Client: My binder covers a patch of strands and adjoining loops on the HTH LytTR-type domain-containing protein from Emticicia.

The target sequence is: MNNETLLHIGGRLKIAPKNIRLLKADINYTEVHLDDGRTIISSITLGILEKRLQEFSFFRPNRSVVINLDYVVGFEESSAQIKMENNEIFKISCRRAKHFYDISKPKISGTFMIER

The starting binder is: QNPGNFIFDLLDPGFVQMIAKYFYRKASEEDRKELNELMEEYKALPKLGKPSEEWKERFYALAYRIAARQ

Consultant: The binder meets that surface with its N-terminal loop and first helix. All structures and outcomes here are computed, with no experiment behind them. Each mutant is compared with the template, the best design so far.

Client: Is p.Arg25Pro in the binder favourable for binding?

Consultant: No, it is predicted to be highly unfavourable. Arg25, in the first helix, rests against target Ile27, while the mutant has no reliable pose. Proline lacks a backbone NH and probably disrupts the helix.

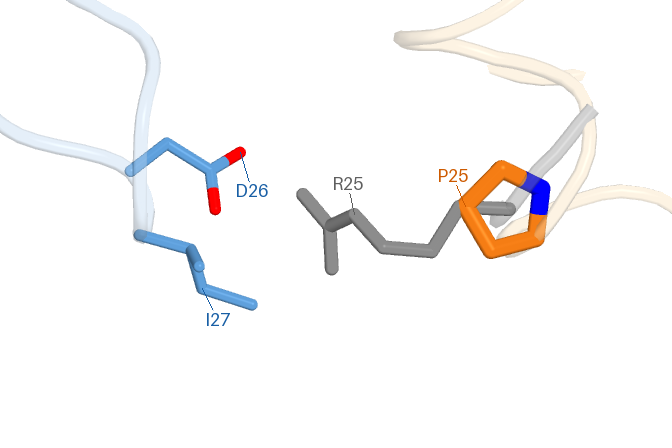
p.Arg25Pro overlaid on the template's pose near target Asp26 and Ile27, with the old side chain gray, the new orange and target residues blue. Each close-up shows one of several predicted models, with close polar atoms joined by dashes; the discussion ignores those that don't recur across predictions.

Client: Does p.Lys21Arg make it a weaker binder?

Consultant: Yes, weaker in the prediction. Lys21, on the same helix, only grazes target Tyr29, yet arginine leaves the placement uncertain. So marginal a contact does not explain the loss.

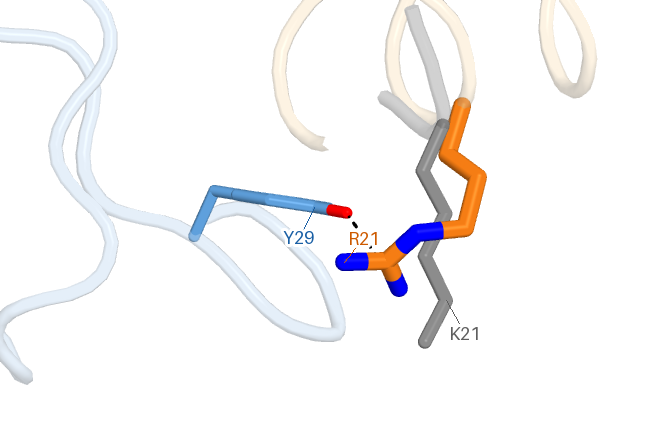
p.Lys21Arg beside target Tyr29.

Client: Does p.Leu11Gln reduce affinity?

Consultant: No, it raises predicted affinity, and this mutant becomes the template. Both side chains merely brush target Arg12 from the loop, so contacts offer no explanation, though a polar residue may suit this spot.

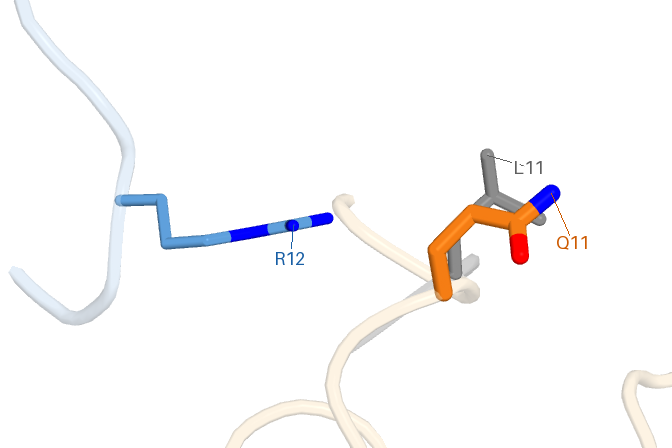
p.Leu11Gln beside target Arg12.

Client: How does p.Lys26Ser fare against the template?

Consultant: It is predicted to fare far worse. Lys26, in the first helix, forms a salt bridge with target Asp26. Serine is short and uncharged, and no dependable pose emerges.

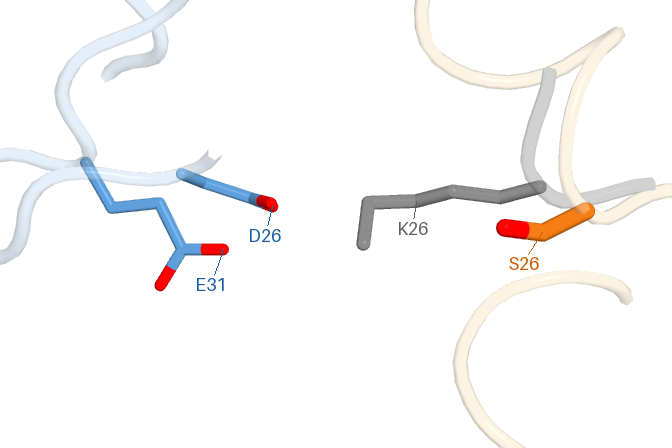
p.Lys26Ser near target Asp26 and Glu31.

Client: Is p.Lys26His favourable?

Consultant: No, strongly unfavourable as modelled, again without a settled pose. Histidine is shorter than lysine and mostly neutral, so both substitutions suggest that target Asp26 needs a positive charge within reach.

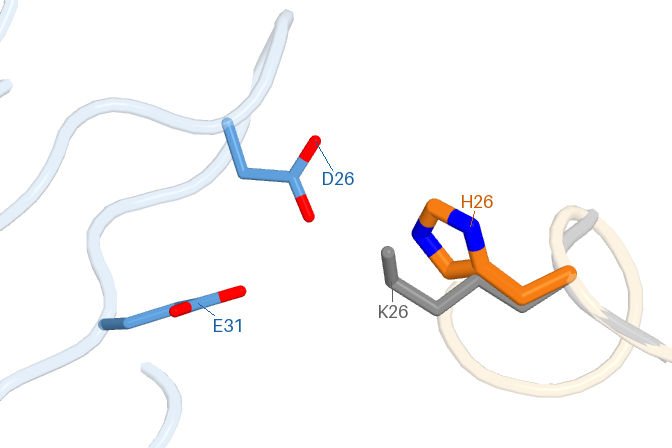
p.Lys26His overlaid on the template's pose near target Asp26 and Glu31.

Client: Does p.Ile7Glu weaken binding?

Consultant: Yes, predicted binding is much weaker. Ile7, in the loop, lies against target Arg38 and Ile40 and hydrogen-bonds backbone to backbone with target Thr39. Glutamate yields no trustworthy pose, probably because its charge suits this greasy contact poorly.

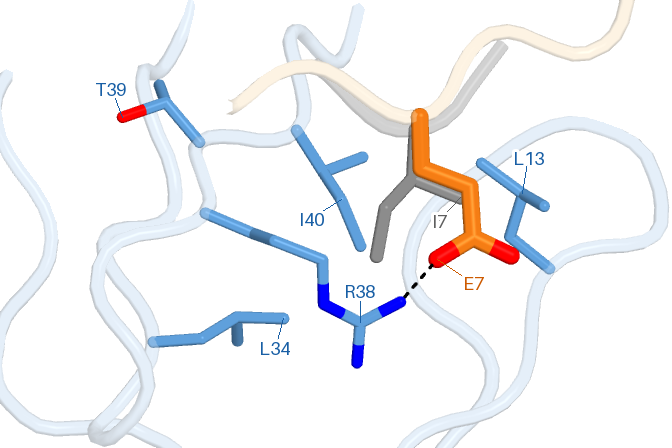
p.Ile7Glu among target Leu13, Leu34, Arg38, Thr39 and Ile40.

Client: Does p.Phe15Tyr lower affinity?

Consultant: No, computed affinity rises, and the substitution joins the template. The ring, in the first helix, still sits against target Leu13, while the added hydroxyl allows a hydrogen bond to the backbone of target Ile41. Binder Met18 also gains contact with target Ser42 and Ser43, and binder Tyr22 with target Asp26.

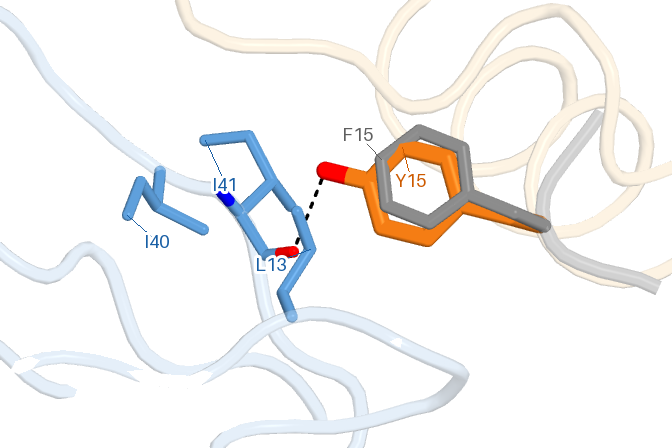
p.Phe15Tyr with target Leu13, Ile40 and Ile41.

Client: How does p.Asn2Pro compare?

Consultant: About equally in the prediction, so the template stays. Neither residue at this loop position keeps steady contact with the target. Binder Tyr15 picks up target Gly10, without evident benefit.

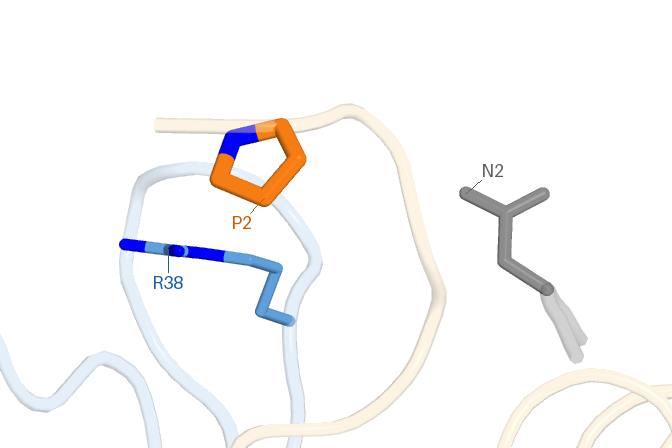
p.Asn2Pro near target Arg38, with the old binder overlaid on the new pose.

Client: Is p.Met39Leu a favourable change?

Consultant: It is predicted to be neutral and is not kept. One hydrophobic residue replaces another in the second helix, away from the target. Binder Tyr15 again reaches target Gly10.

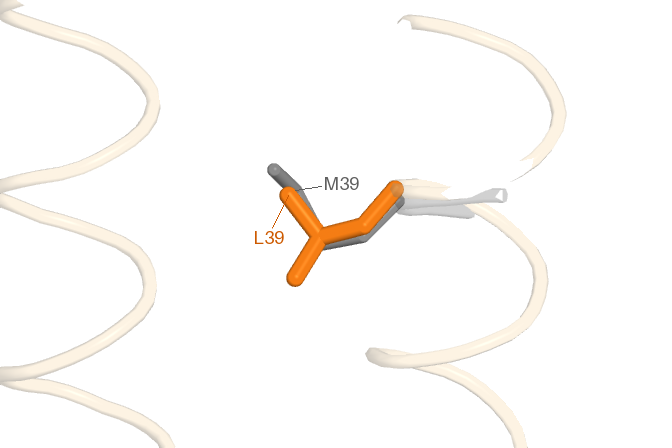
p.Met39Leu, with no target residue close enough to draw.

Client: Is the p.Met18His mutant a weaker binder?

Consultant: Yes, far weaker as modelled. From the first helix, Met18 nestles against target Tyr29, Ile41, Ser42 and Ser43. Histidine keeps only the Ser43 packing and adds a backbone hydrogen bond with Tyr29. Gains by binder Asp9 and Tyr15 apparently cannot replace methionine's flexible, nonpolar fit.

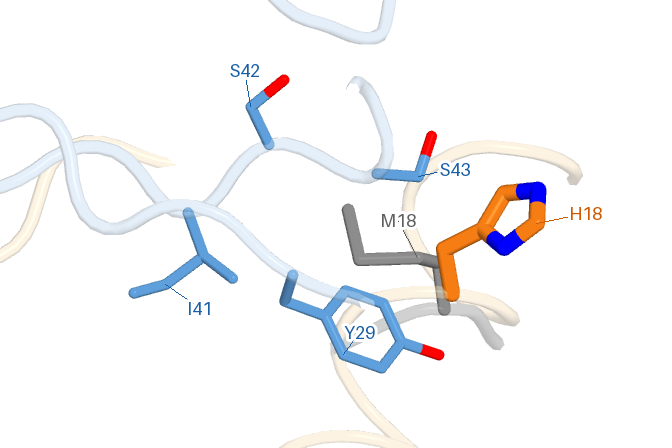
p.Met18His with target Tyr29, Ile41, Ser42 and Ser43.

Client: Does p.Tyr22Trp reduce affinity?

Consultant: Yes, predicted affinity falls. Tyr22, in the first helix, lies against target Asp26, Tyr29, Glu31 and Ile41, and hydrogen-bonds to Glu31. Tryptophan retains most of the packing but bonds to target Asp26 instead, suggesting that tyrosine's shape and link to Glu31 suit the site better.

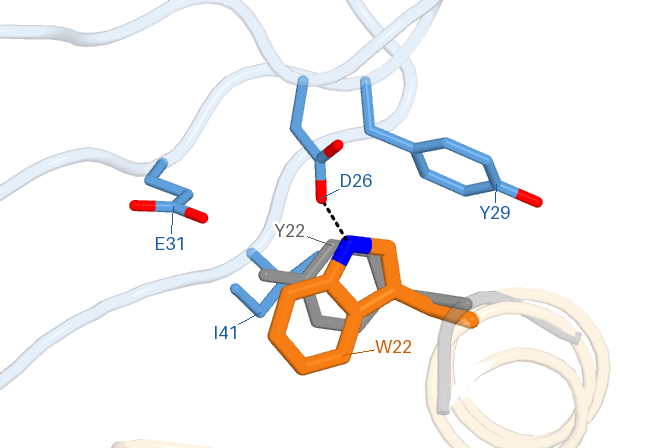
p.Tyr22Trp with target Asp26, Tyr29, Glu31 and Ile41.

Client: How does p.Arg25Glu fare?

Consultant: Worse, by prediction. In this template, Arg25 makes a salt bridge with target Asp26 besides touching target Ile27. Glutamate loses both and just skims target Tyr29, while binder Tyr22 loses its packing against target Asp26. Repulsion between the acids is a plausible cause.

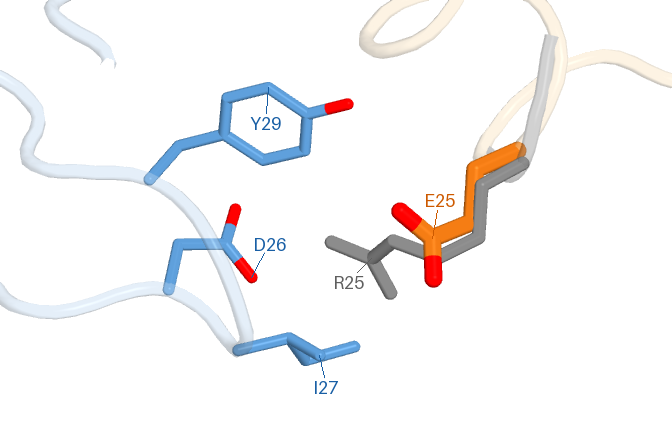
p.Arg25Glu near target Asp26, Ile27 and Tyr29.

Client: Is p.Tyr15Asp favourable?

Consultant: No, it is expected to be very unfavourable, with no reliable pose. Aspartate probably can neither cover target Leu13, as phenylalanine and tyrosine do, nor reproduce tyrosine's bond to the backbone of target Ile41.

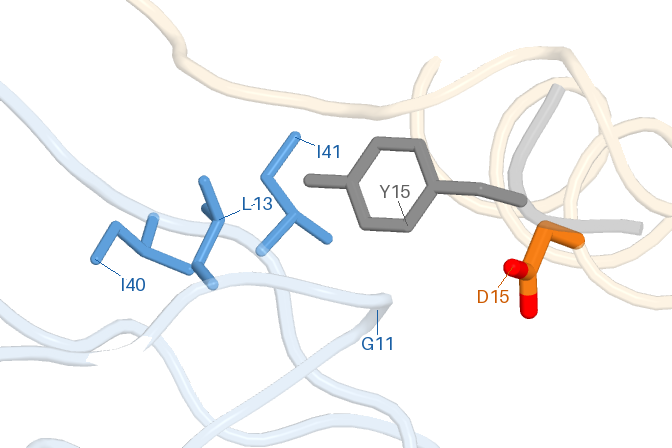
p.Tyr15Asp near target Gly11, Leu13, Ile40 and Ile41.

Client: Does p.Asp9Leu make binding weaker?

Consultant: Yes, much weaker in the model. Asp9, in the loop, forms a salt bridge with target Arg12 and touches target Leu13. Leucine cannot pair with that charge, and the placement becomes uncertain.

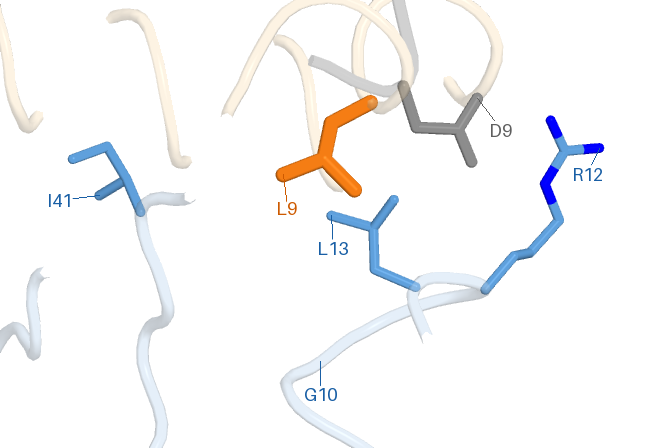
p.Asp9Leu overlaid on the template's pose near target Gly10, Arg12, Leu13 and Ile41.

Client: Does p.Asp9Trp cut affinity?

Consultant: Yes, predicted affinity drops sharply, and no convincing pose appears. As with leucine, extra hydrophobic surface seems a poor exchange for a small acid beside target Arg12.

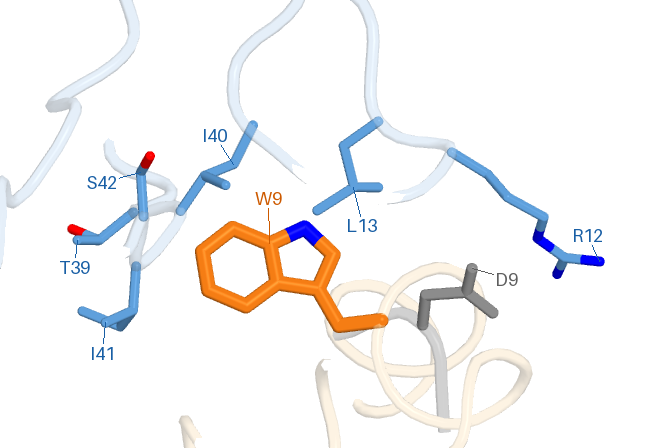
p.Asp9Trp overlaid on the template's pose near target Arg12, Leu13 and Thr39 through Ser42.

Client: How does p.Tyr22Leu measure up?

Consultant: It is predicted to fare far worse, without a dependable pose. Leucine offers no ring for target Tyr29 and Ile41, and no donor for target Glu31. Tryptophan's milder loss suggests that an aromatic ring preserves part of the fit.

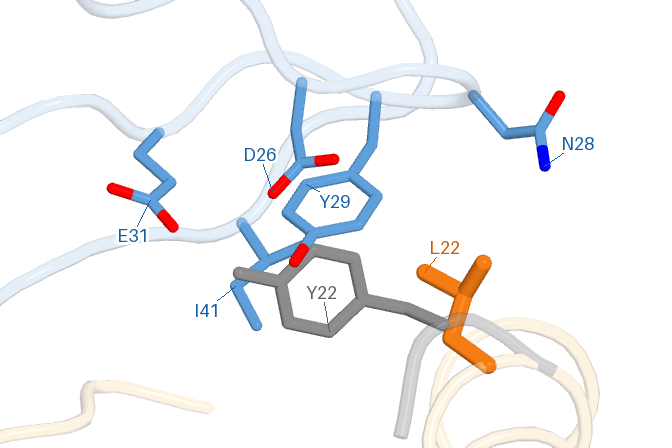
p.Tyr22Leu among target Asp26, Asn28, Tyr29, Glu31 and Ile41.

Client: Is p.Gln11Glu favourable?

Consultant: Neither favourable nor harmful as computed, so Gln11 stays. Glutamate still only brushes target Arg12, forming no salt bridge. Binder Tyr22 gains a hydrogen bond to target Asp26, with no clear payoff.

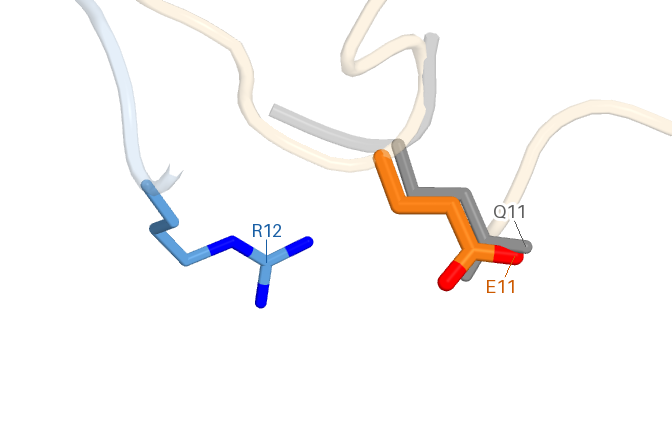
p.Gln11Glu beside target Arg12.

Client: Does p.Met18Phe give a weaker binder?

Consultant: Yes, a weaker one in the prediction. Phenylalanine keeps methionine's partners, and binder Tyr22 gains a backbone hydrogen bond with target Tyr29. However, binder Asp9 and Tyr15 lose their packing against target Leu13, as does Tyr22 against target Asp26. The rigid ring may nudge its neighbours out of place.

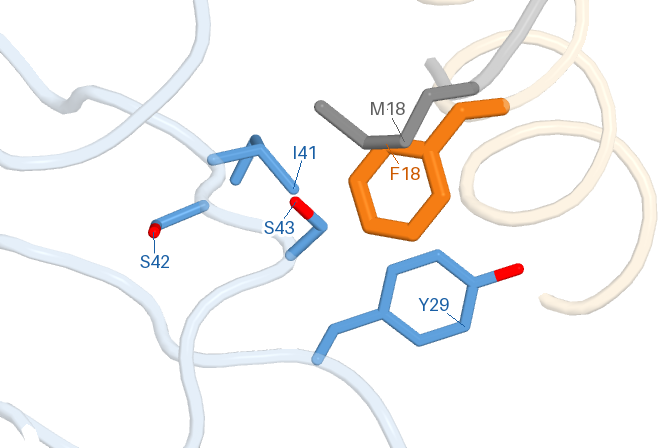
p.Met18Phe with target Tyr29, Ile41, Ser42 and Ser43.

Client: Does p.Tyr64Asp reduce affinity?

Consultant: No, it raises predicted affinity and enters the template. Neither residue makes steady target contact from the third helix. Binder Asp9 gains a hydrogen bond to the backbone of target Arg12, but any link to this distant substitution is unexplained.

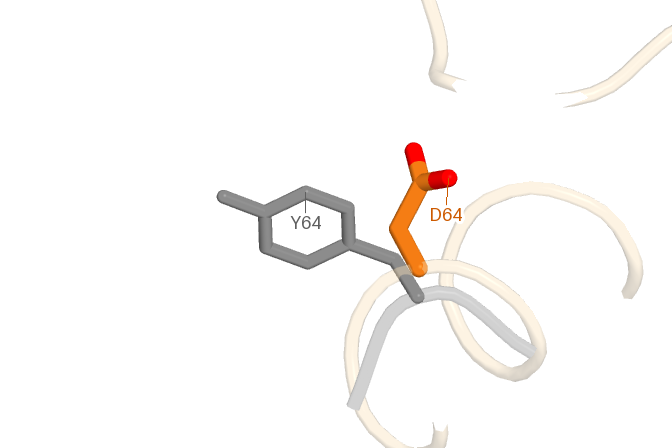
p.Tyr64Asp, with no target residue close enough to draw.

Client: Which design is best overall?

Consultant: The one carrying p.Leu11Gln, p.Phe15Tyr and p.Tyr64Asp. It is predicted to bind far better than the starting design, with a confidently modelled interface.

Its sequence is: QNPGNFIFDLQDPGYVQMIAKYFYRKASEEDRKELNELMEEYKALPKLGKPSEEWKERFYALADRIAARQ

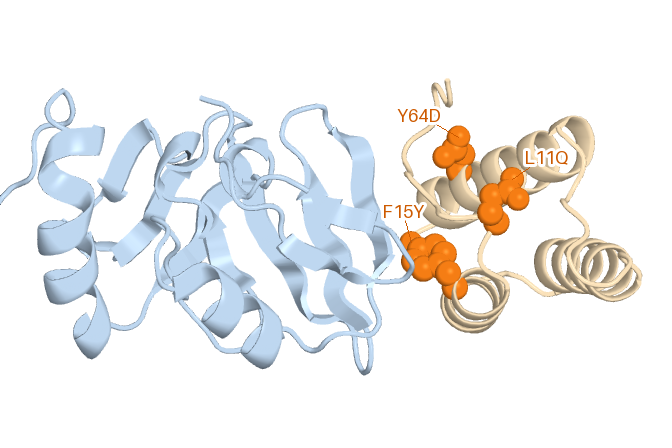
The final complex, with the target pale blue, the binder pale orange and side chains that differ from the start as orange spheres.

Client: What does this target want from a binder?

Consultant: The predictions favor a loop running along the target's strand, with binder Asn5 and Ile7 making backbone hydrogen bonds to target Thr39. Binder Phe6 and Ile19, neither of them varied, cover target Ile41. Binder position 7 suits a hydrophobic side chain, and position 9 a small acid beside target Arg12, although in the best design Asp9 bonds to that residue's backbone instead of forming a salt bridge.

Along the binder's first helix, they favor tyrosine at 15 for target Leu13 and the Ile41 backbone, flexible methionine at 18, and tyrosine at 22 for target Tyr29 and Glu31. Long, positive side chains at binder positions 25 and 26 complement target Asp26. Away from the main contacts, the binder does better with a polar residue at 11, lysine at 21 and aspartate at 64, for reasons that remain unclear.

In the binder, the predictions argue against acids at 7, 15 or 25, bulky hydrophobic residues at 9, rings at 18, leucine or tryptophan at 22, proline at 25, and losing the charge at 26.